Designing an antibody against an ABM domain

The target is an ABM domain-containing protein from Pseudomonadota, and the sequence shown may be just one domain of it. The binder is an antibody Fv.

Target sequence: MYVVTVEFVIKPSHLVAFLDAILENAESSLKEEPDCVHFDVCQSHEQPTHFFLYELYNSEMAFQEHLESKHYLEFIQTVGDWVESKEVKVWQRC

Starting design: VH: QVQLQESGGDLVKPGGSLRLSCAASGFTFSSHRMNWVRQAPGKGLEWLSSISASGSKINYADSVKGRFTISRDNAKNSLYLQMNSLRAEDTAVYYCARFELLPTEFREGDYWGQGTLVTVSS VL: QSALTQPPSASGSPGQSVTISCTGTSSDEDPLAMASWYQQHPGKAPKLMIYEFSFRPSGVPDRFSGSKSGNTASLTVSGLQAEDEADYFCSSLDIDGIYVFGGGTKLTVL

The site is mostly helical, running from Glu60 to Asp81, and continues through loop residue Val83 onto strand residues Ser85 to Val88 and Tyr2. Target residues carry no prefix, while H: and L: mark the binder's heavy and light chains, each numbered sequentially.

All structures and outcomes here are computed rather than measured. Each mutant is built on, and compared with, the best design so far, called the reference. Mutations carry forward only when a mutant becomes the new reference.

We begin with H:Ser31 to Asp, H:Thr104 to Lys and L:Asp94 to Gly, which are predicted to make the binder far less potent than the reference. In CDR-H1, serine rests against Met61, whereas aspartate puts a negative charge near Glu60. Glu60 also loses its hydrogen bond to H:His32 and its salt bridge to H:Arg107, so repulsion is a plausible cause. However, the lysine in CDR-H3 also gives up threonine's contact with Val88. Position L:94, in CDR-L3, only grazes Leu73 either way.

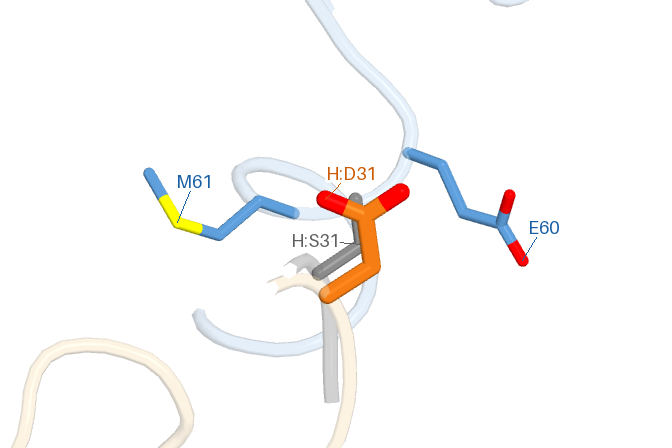
H:Ser31 to Asp near Glu60 and Met61, with the old side chain gray, the new one orange and target residues blue. Only one of the repeated predictions is pictured each time, with dashes for its possible hydrogen bonds; the discussion ignores those that don't recur across predictions.

For H:Leu102 to Tyr with L:Leu93 to Ile, the computed effect on binding is unfavorable. In CDR-H3, tyrosine reaches the same hydrophobic patch as leucine: Phe63, Leu67 and Val88. In CDR-L3, isoleucine largely loses leucine's hold on Leu73. Elsewhere, the L:Leu32 backbone drops its hydrogen bond to Gln77, and L:Phe53 leaves Ile76. The larger ring seems to add nothing while the light chain loosens.

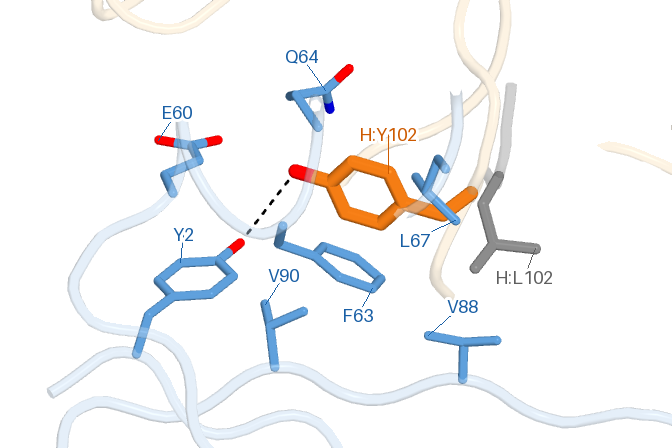
H:Leu102 to Tyr among Phe63, Leu67, Val88 and neighboring target residues.

With H:Ser30 to Arg and L:Leu93 to Thr, we'd expect weaker binding than the reference's. Position H:30, in CDR-H1, only brushes Met61 with either side chain. The shorter, more polar threonine has no lasting contact with the target, so lost packing against Leu73 may contribute. Framework residue L:Lys68 gains a hydrogen bond to the Gln77 backbone, but L:Phe53 slips off Gly80.

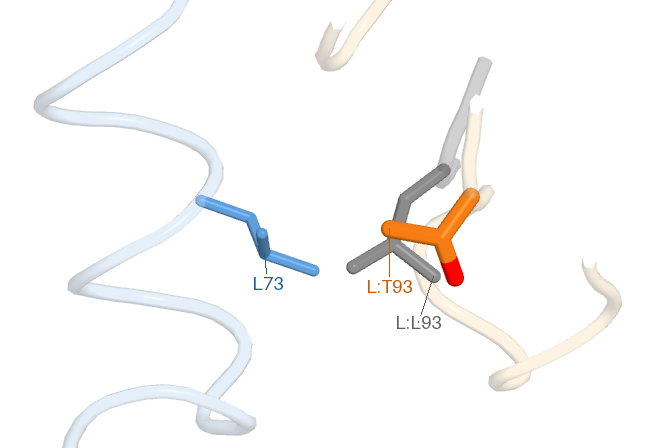
L:Leu93 to Thr beside Leu73.

When it comes to H:Leu102 to Ile with H:Glu105 to Trp, predicted binding gets worse. Isoleucine keeps Leu67 and Val88 but misses Phe63, and the backbone bond from L:Leu32 to Gln77 disappears. Position H:105, also in CDR-H3, makes no stable contact before or after. Leucine and isoleucine are equally large, so any cost at H:102 would presumably come from shape.

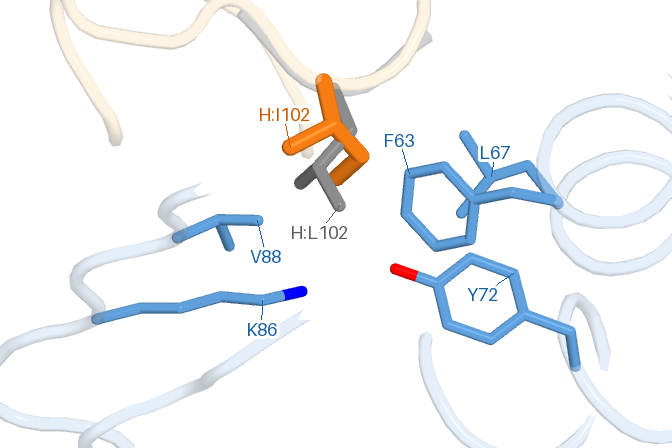
H:Leu102 to Ile with Phe63, Leu67, Tyr72, Lys86 and Val88.

Together, H:His32 to Tyr and L:Ala33 to Gly are predicted to render the binder more potent. In CDR-H1, tyrosine preserves histidine's hydrogen bond to Glu60 and contact with Gln64, and now also lies against Glu60. Its larger ring and hydroxyl can supply packing and hydrogen bonding at once. Glycine, in CDR-L1, loses alanine's backbone bond to Gln77. The tyrosine is thus the likelier contributor, although the pair is not separated. This mutant becomes the reference.

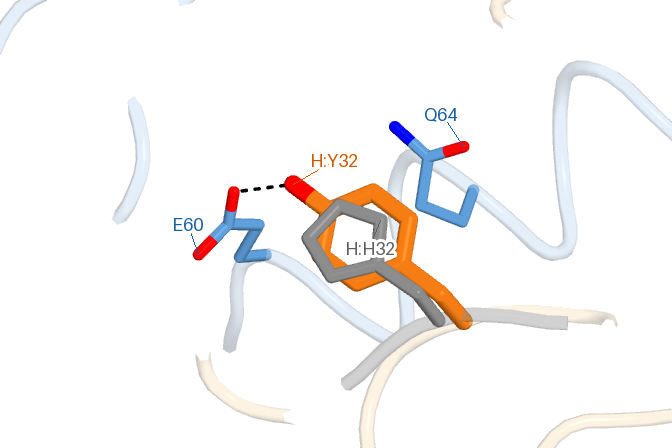
H:His32 to Tyr beside Glu60 and Gln64.

The combination of H:Arg33 to Phe, H:Leu101 to Tyr and L:Ile95 to His is computed to be unfavorable for binding. In CDR-H1, phenylalanine touches Glu65 and Glu68 but cannot reproduce arginine's salt bridge to Glu68. In CDR-H3, tyrosine abandons Leu67 to hydrogen-bond with Glu68. In CDR-L3, histidine keeps Lys70 and Glu74 but loses Leu73. The new bond apparently does not repay the lost charge pairing and hydrophobic contact.

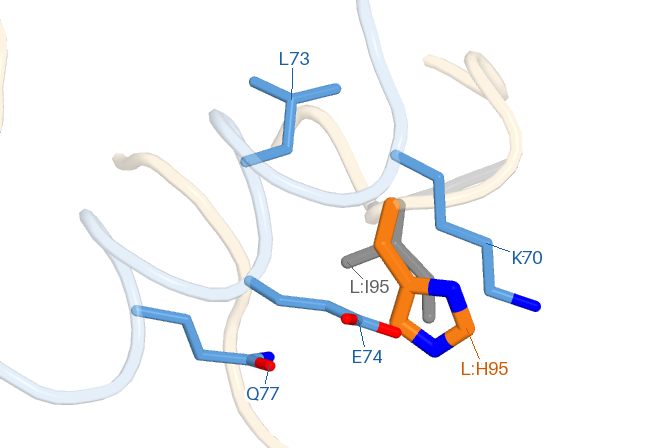
L:Ile95 to His with Lys70, Leu73, Glu74 and Gln77.

For the mutant with H:Ser31 to Gly and L:Leu32 to Lys, we'd expect much weaker binding. Lacking a side chain, glycine only skims Met61 and Gln64. Position L:32, in CDR-L1, is marginal to Gln77 as either leucine or lysine. L:Lys68 gains contact with Gln77, while L:Phe53 loses Gly80 and L:Ile95 loses Glu74. These modest shifts do not fully explain so large a drop.

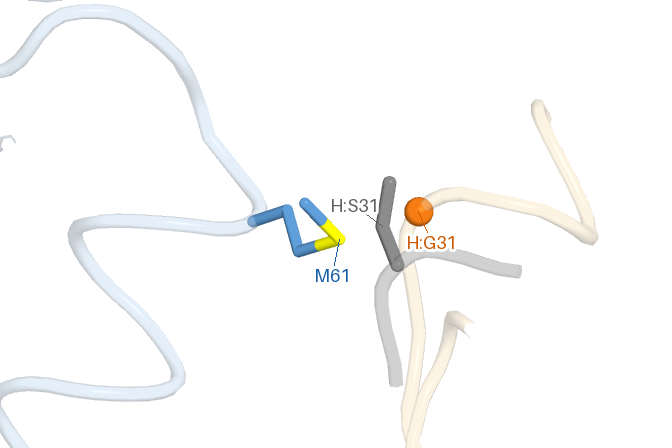
H:Ser31 to Gly beside Met61.

With H:Ala53 to Gly, H:Glu105 to Val and L:Phe53 to Val, predicted binding stays about where it was. Valine, which suits strand conformations, brings the previously idle H:105 against Glu87 and Lys89 and forms a backbone hydrogen bond with Val88. Meanwhile, glycine in CDR-H2 mostly releases Met61, and valine in CDR-L2 loses phenylalanine's contacts with Ile76 and Gly80. The light chain also loosens at Tyr72 and Leu73. Gains and losses may cancel, and the reference stands.

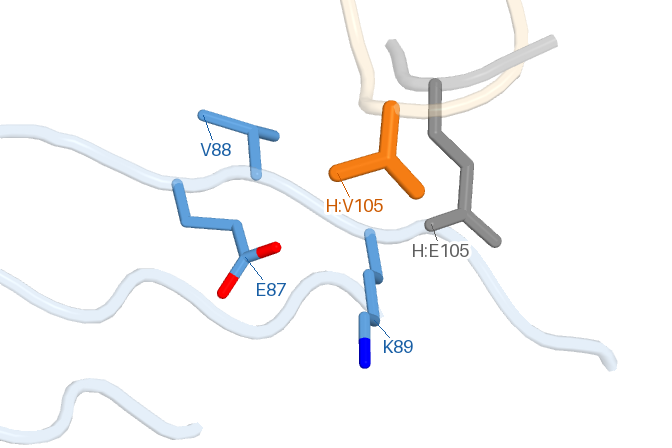
H:Glu105 to Val alongside Glu87, Val88 and Lys89.

Pairing H:Ser31 to Asp with L:Gly33 to Phe is predicted to make the binder less potent. Where glycine hardly meets Gln77, phenylalanine covers Leu73, Glu74 and Gln77 and restores the backbone bond, though L:Ile95 loses Glu74. Aspartate again trades the Met61 contact for a position near the like-charged Glu60. That repulsion may outweigh the added packing, so we cannot judge the phenylalanine alone.

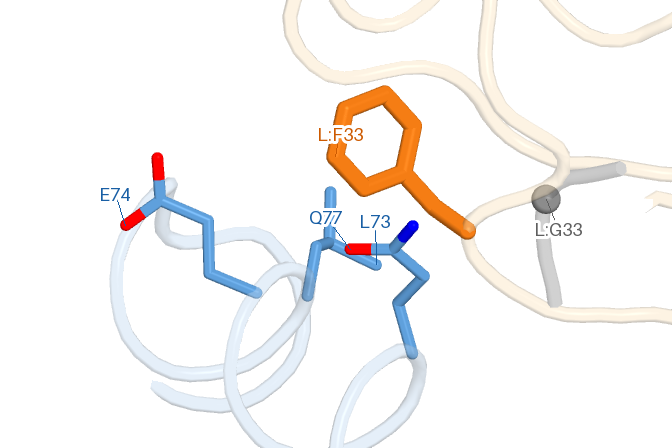
L:Gly33 to Phe with Leu73, Glu74 and Gln77.

For H:Ser31 to Gly with L:Asp94 to Tyr, the modelled effect on binding is unfavorable. Glycine again gives up firm contact with Met61, and tyrosine, like the aspartate before it, only grazes Leu73. L:Ile95 loses Leu73 and Glu74, and L:Phe53 loses Gly80. Every mutant replacing H:Ser31 so far fares worse, which suggests that a small, uncharged side chain suits it, although other mutations are always present.

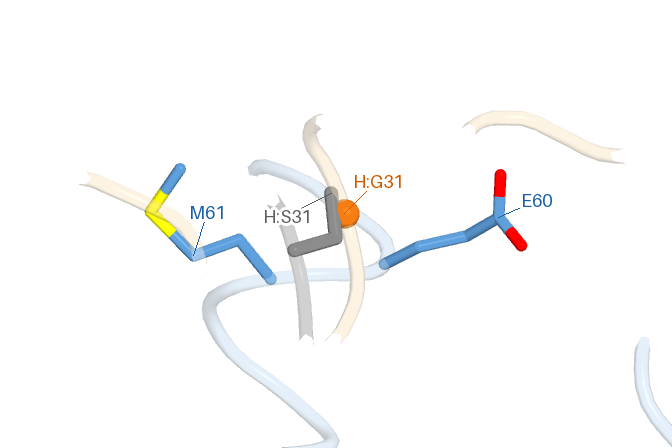
H:Ser31 to Gly near Glu60 and Met61.

Given L:Glu52 to Lys and L:Phe55 to Tyr, both in CDR-L2, we'd expect far weaker binding than the reference's. Glutamate hydrogen-bonds to Tyr72, touches Ile76 and forms a salt bridge with Lys86. Lysine keeps only the hydrogen bond and sets a positive charge beside Lys86. Tyrosine loses most of phenylalanine's contact with Val83, Ser85 and Lys86, and the distant H:Arg107 salt bridge to Glu60 also goes. Turning attraction into repulsion is the likeliest cause.

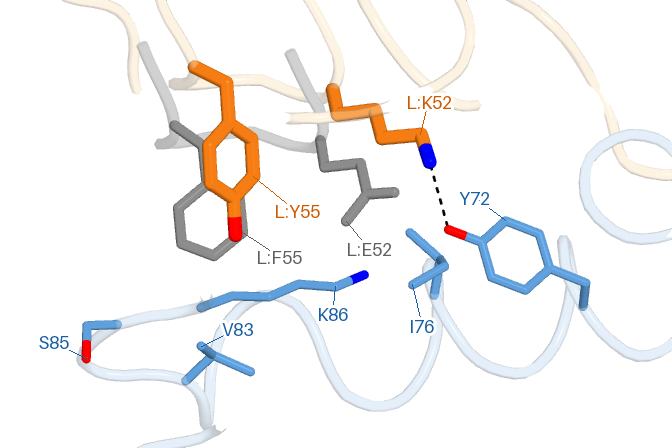
L:Glu52 to Lys and L:Phe55 to Tyr with Tyr72, Ile76, Val83, Ser85 and Lys86.

As for H:Leu101 to Tyr with L:Phe53 to Leu, computed binding gets worse. Tyrosine only brushes Leu67 and Glu68, where leucine sits firmly against Leu67. At L:53, leucine leaves Ile76 and Gly80 and scarcely reaches Asp81. A flat ring may be better suited to lying over a helix at a glycine. L:Glu52 also loses Ile76, and L:Leu93 loses Leu73.

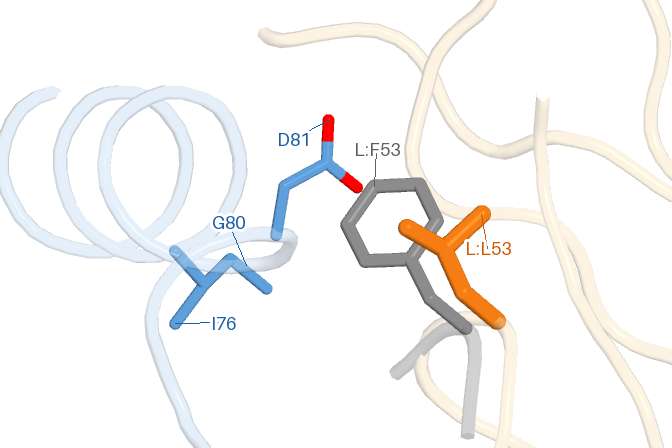
L:Phe53 to Leu near Ile76, Gly80 and Asp81.

Combining H:Tyr32 to Thr with L:Phe55 to Trp is expected to render the binder less potent. Threonine seems too short to reach the target, and tyrosine's hydrogen bond to Glu60 and packing against Glu60 and Gln64 vanish. Tryptophan retains Val83, Ser85 and Lys86, while L:Lys68 gains a salt bridge to Asp81 and L:Met34 loses Leu73. The contacts point mainly to the missing tyrosine.

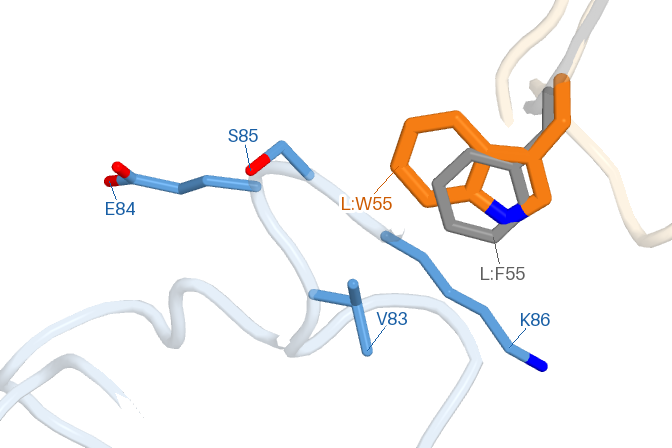
L:Phe55 to Trp with Val83, Glu84, Ser85 and Lys86.

For H:Ala53 to Gly with H:Leu102 to Thr, the predicted effect on binding is favorable. Leucine touches Leu67 and Val88 in the current reference, whereas threonine touches Phe63 and Leu67. Glycine eases away from Met61, while H:Ser31 gains contact with Glu60 and L:Glu52 with Lys86. Since the bulkier tyrosine and isoleucine both appear in poorer mutants, smaller side chains may let the loops settle closer. Neither mutation is isolated, and both enter the new reference.

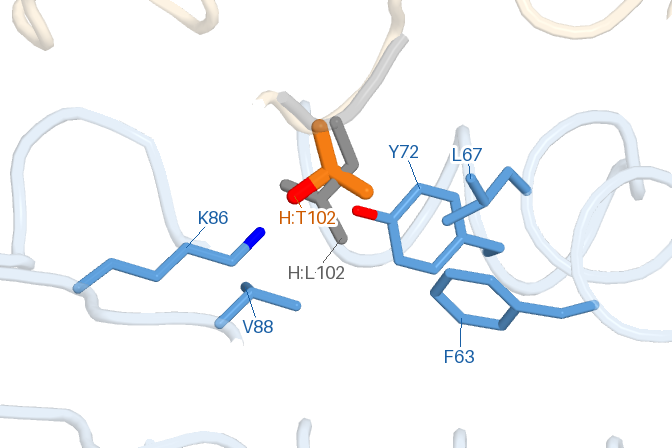
H:Leu102 to Thr with Phe63, Leu67, Tyr72, Lys86 and Val88.

With L:Met34 to Ile, L:Phe55 to Leu and L:Ile95 to Leu, we'd expect stronger binding than the reference's. In CDR-L1, methionine touches Ile76, whereas isoleucine spans Leu73, Ile76 and Gln77 and its backbone hydrogen-bonds to Gln77. L:Leu55 keeps Ser85 and Lys86 but drops Val83, and L:Leu95 preserves the contacts with Lys70, Leu73 and Glu74. H:Thr28 gains a hydrogen bond to Glu60, though L:Leu93 leaves Leu73, L:Phe53 leaves Ile76 and L:Glu52 fits less snugly against Lys86. The isoleucine's broader hold on the helix is a plausible source of the gain, and all three mutations are kept.

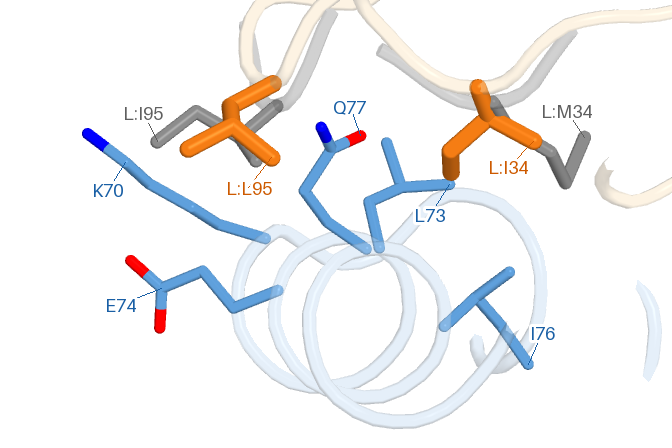
L:Ile95 to Leu and L:Met34 to Ile with Lys70, Leu73, Glu74, Ile76 and Gln77.

This mutant is the best design overall, predicted to bind far better than the start, with a confidently modelled interface. It carries H:Tyr32, H:Gly53, H:Thr102, L:Gly33, L:Ile34, L:Leu55 and L:Leu95.

Final design: VH: QVQLQESGGDLVKPGGSLRLSCAASGFTFSSYRMNWVRQAPGKGLEWLSSISGSGSKINYADSVKGRFTISRDNAKNSLYLQMNSLRAEDTAVYYCARFELTPTEFREGDYWGQGTLVTVSS VL: QSALTQPPSASGSPGQSVTISCTGTSSDEDPLGIASWYQQHPGKAPKLMIYEFSLRPSGVPDRFSGSKSGNTASLTVSGLQAEDEADYFCSSLDLDGIYVFGGGTKLTVL

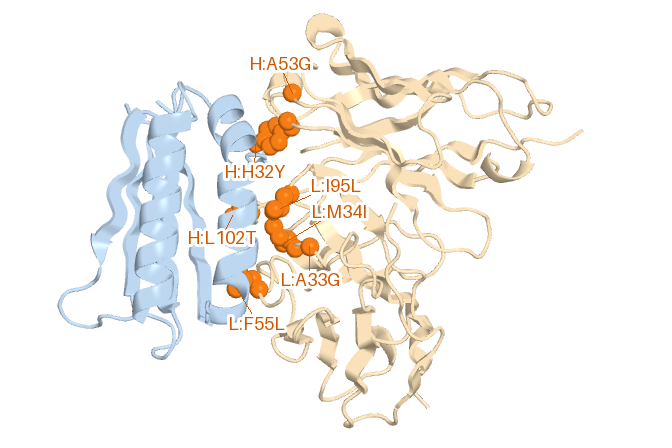
The final complex, with the target pale blue, the binder pale orange and side chains that differ from the start as orange spheres.

What does this target want? Around Glu60, Met61 and Gln64, the predictions favor uncharged hydrogen-bonding residues: a small serine at H:31 and a long-reaching tyrosine at H:32. They favor opposite charges across the interface, with H:Arg33 facing Glu68 and L:Glu52 facing Lys86. Near Phe63 and Leu67 they favor leucine at H:101 and a compact threonine at H:102. Along Leu73, Ile76 and Gln77 they favor aliphatic side chains at L:34 and L:95, with phenylalanine over Gly80 at L:53 and leucine against the strand at L:55.

The predictions argue against aspartate or glycine at H:31, a positive charge at L:52, a short side chain at H:32, and tyrosine at H:101 or H:102. Bulk at poorly engaged positions, such as tryptophan at H:105 or tyrosine at L:94, brings no modelled contact. Because every mutant combines mutations, each of these preferences remains an inference.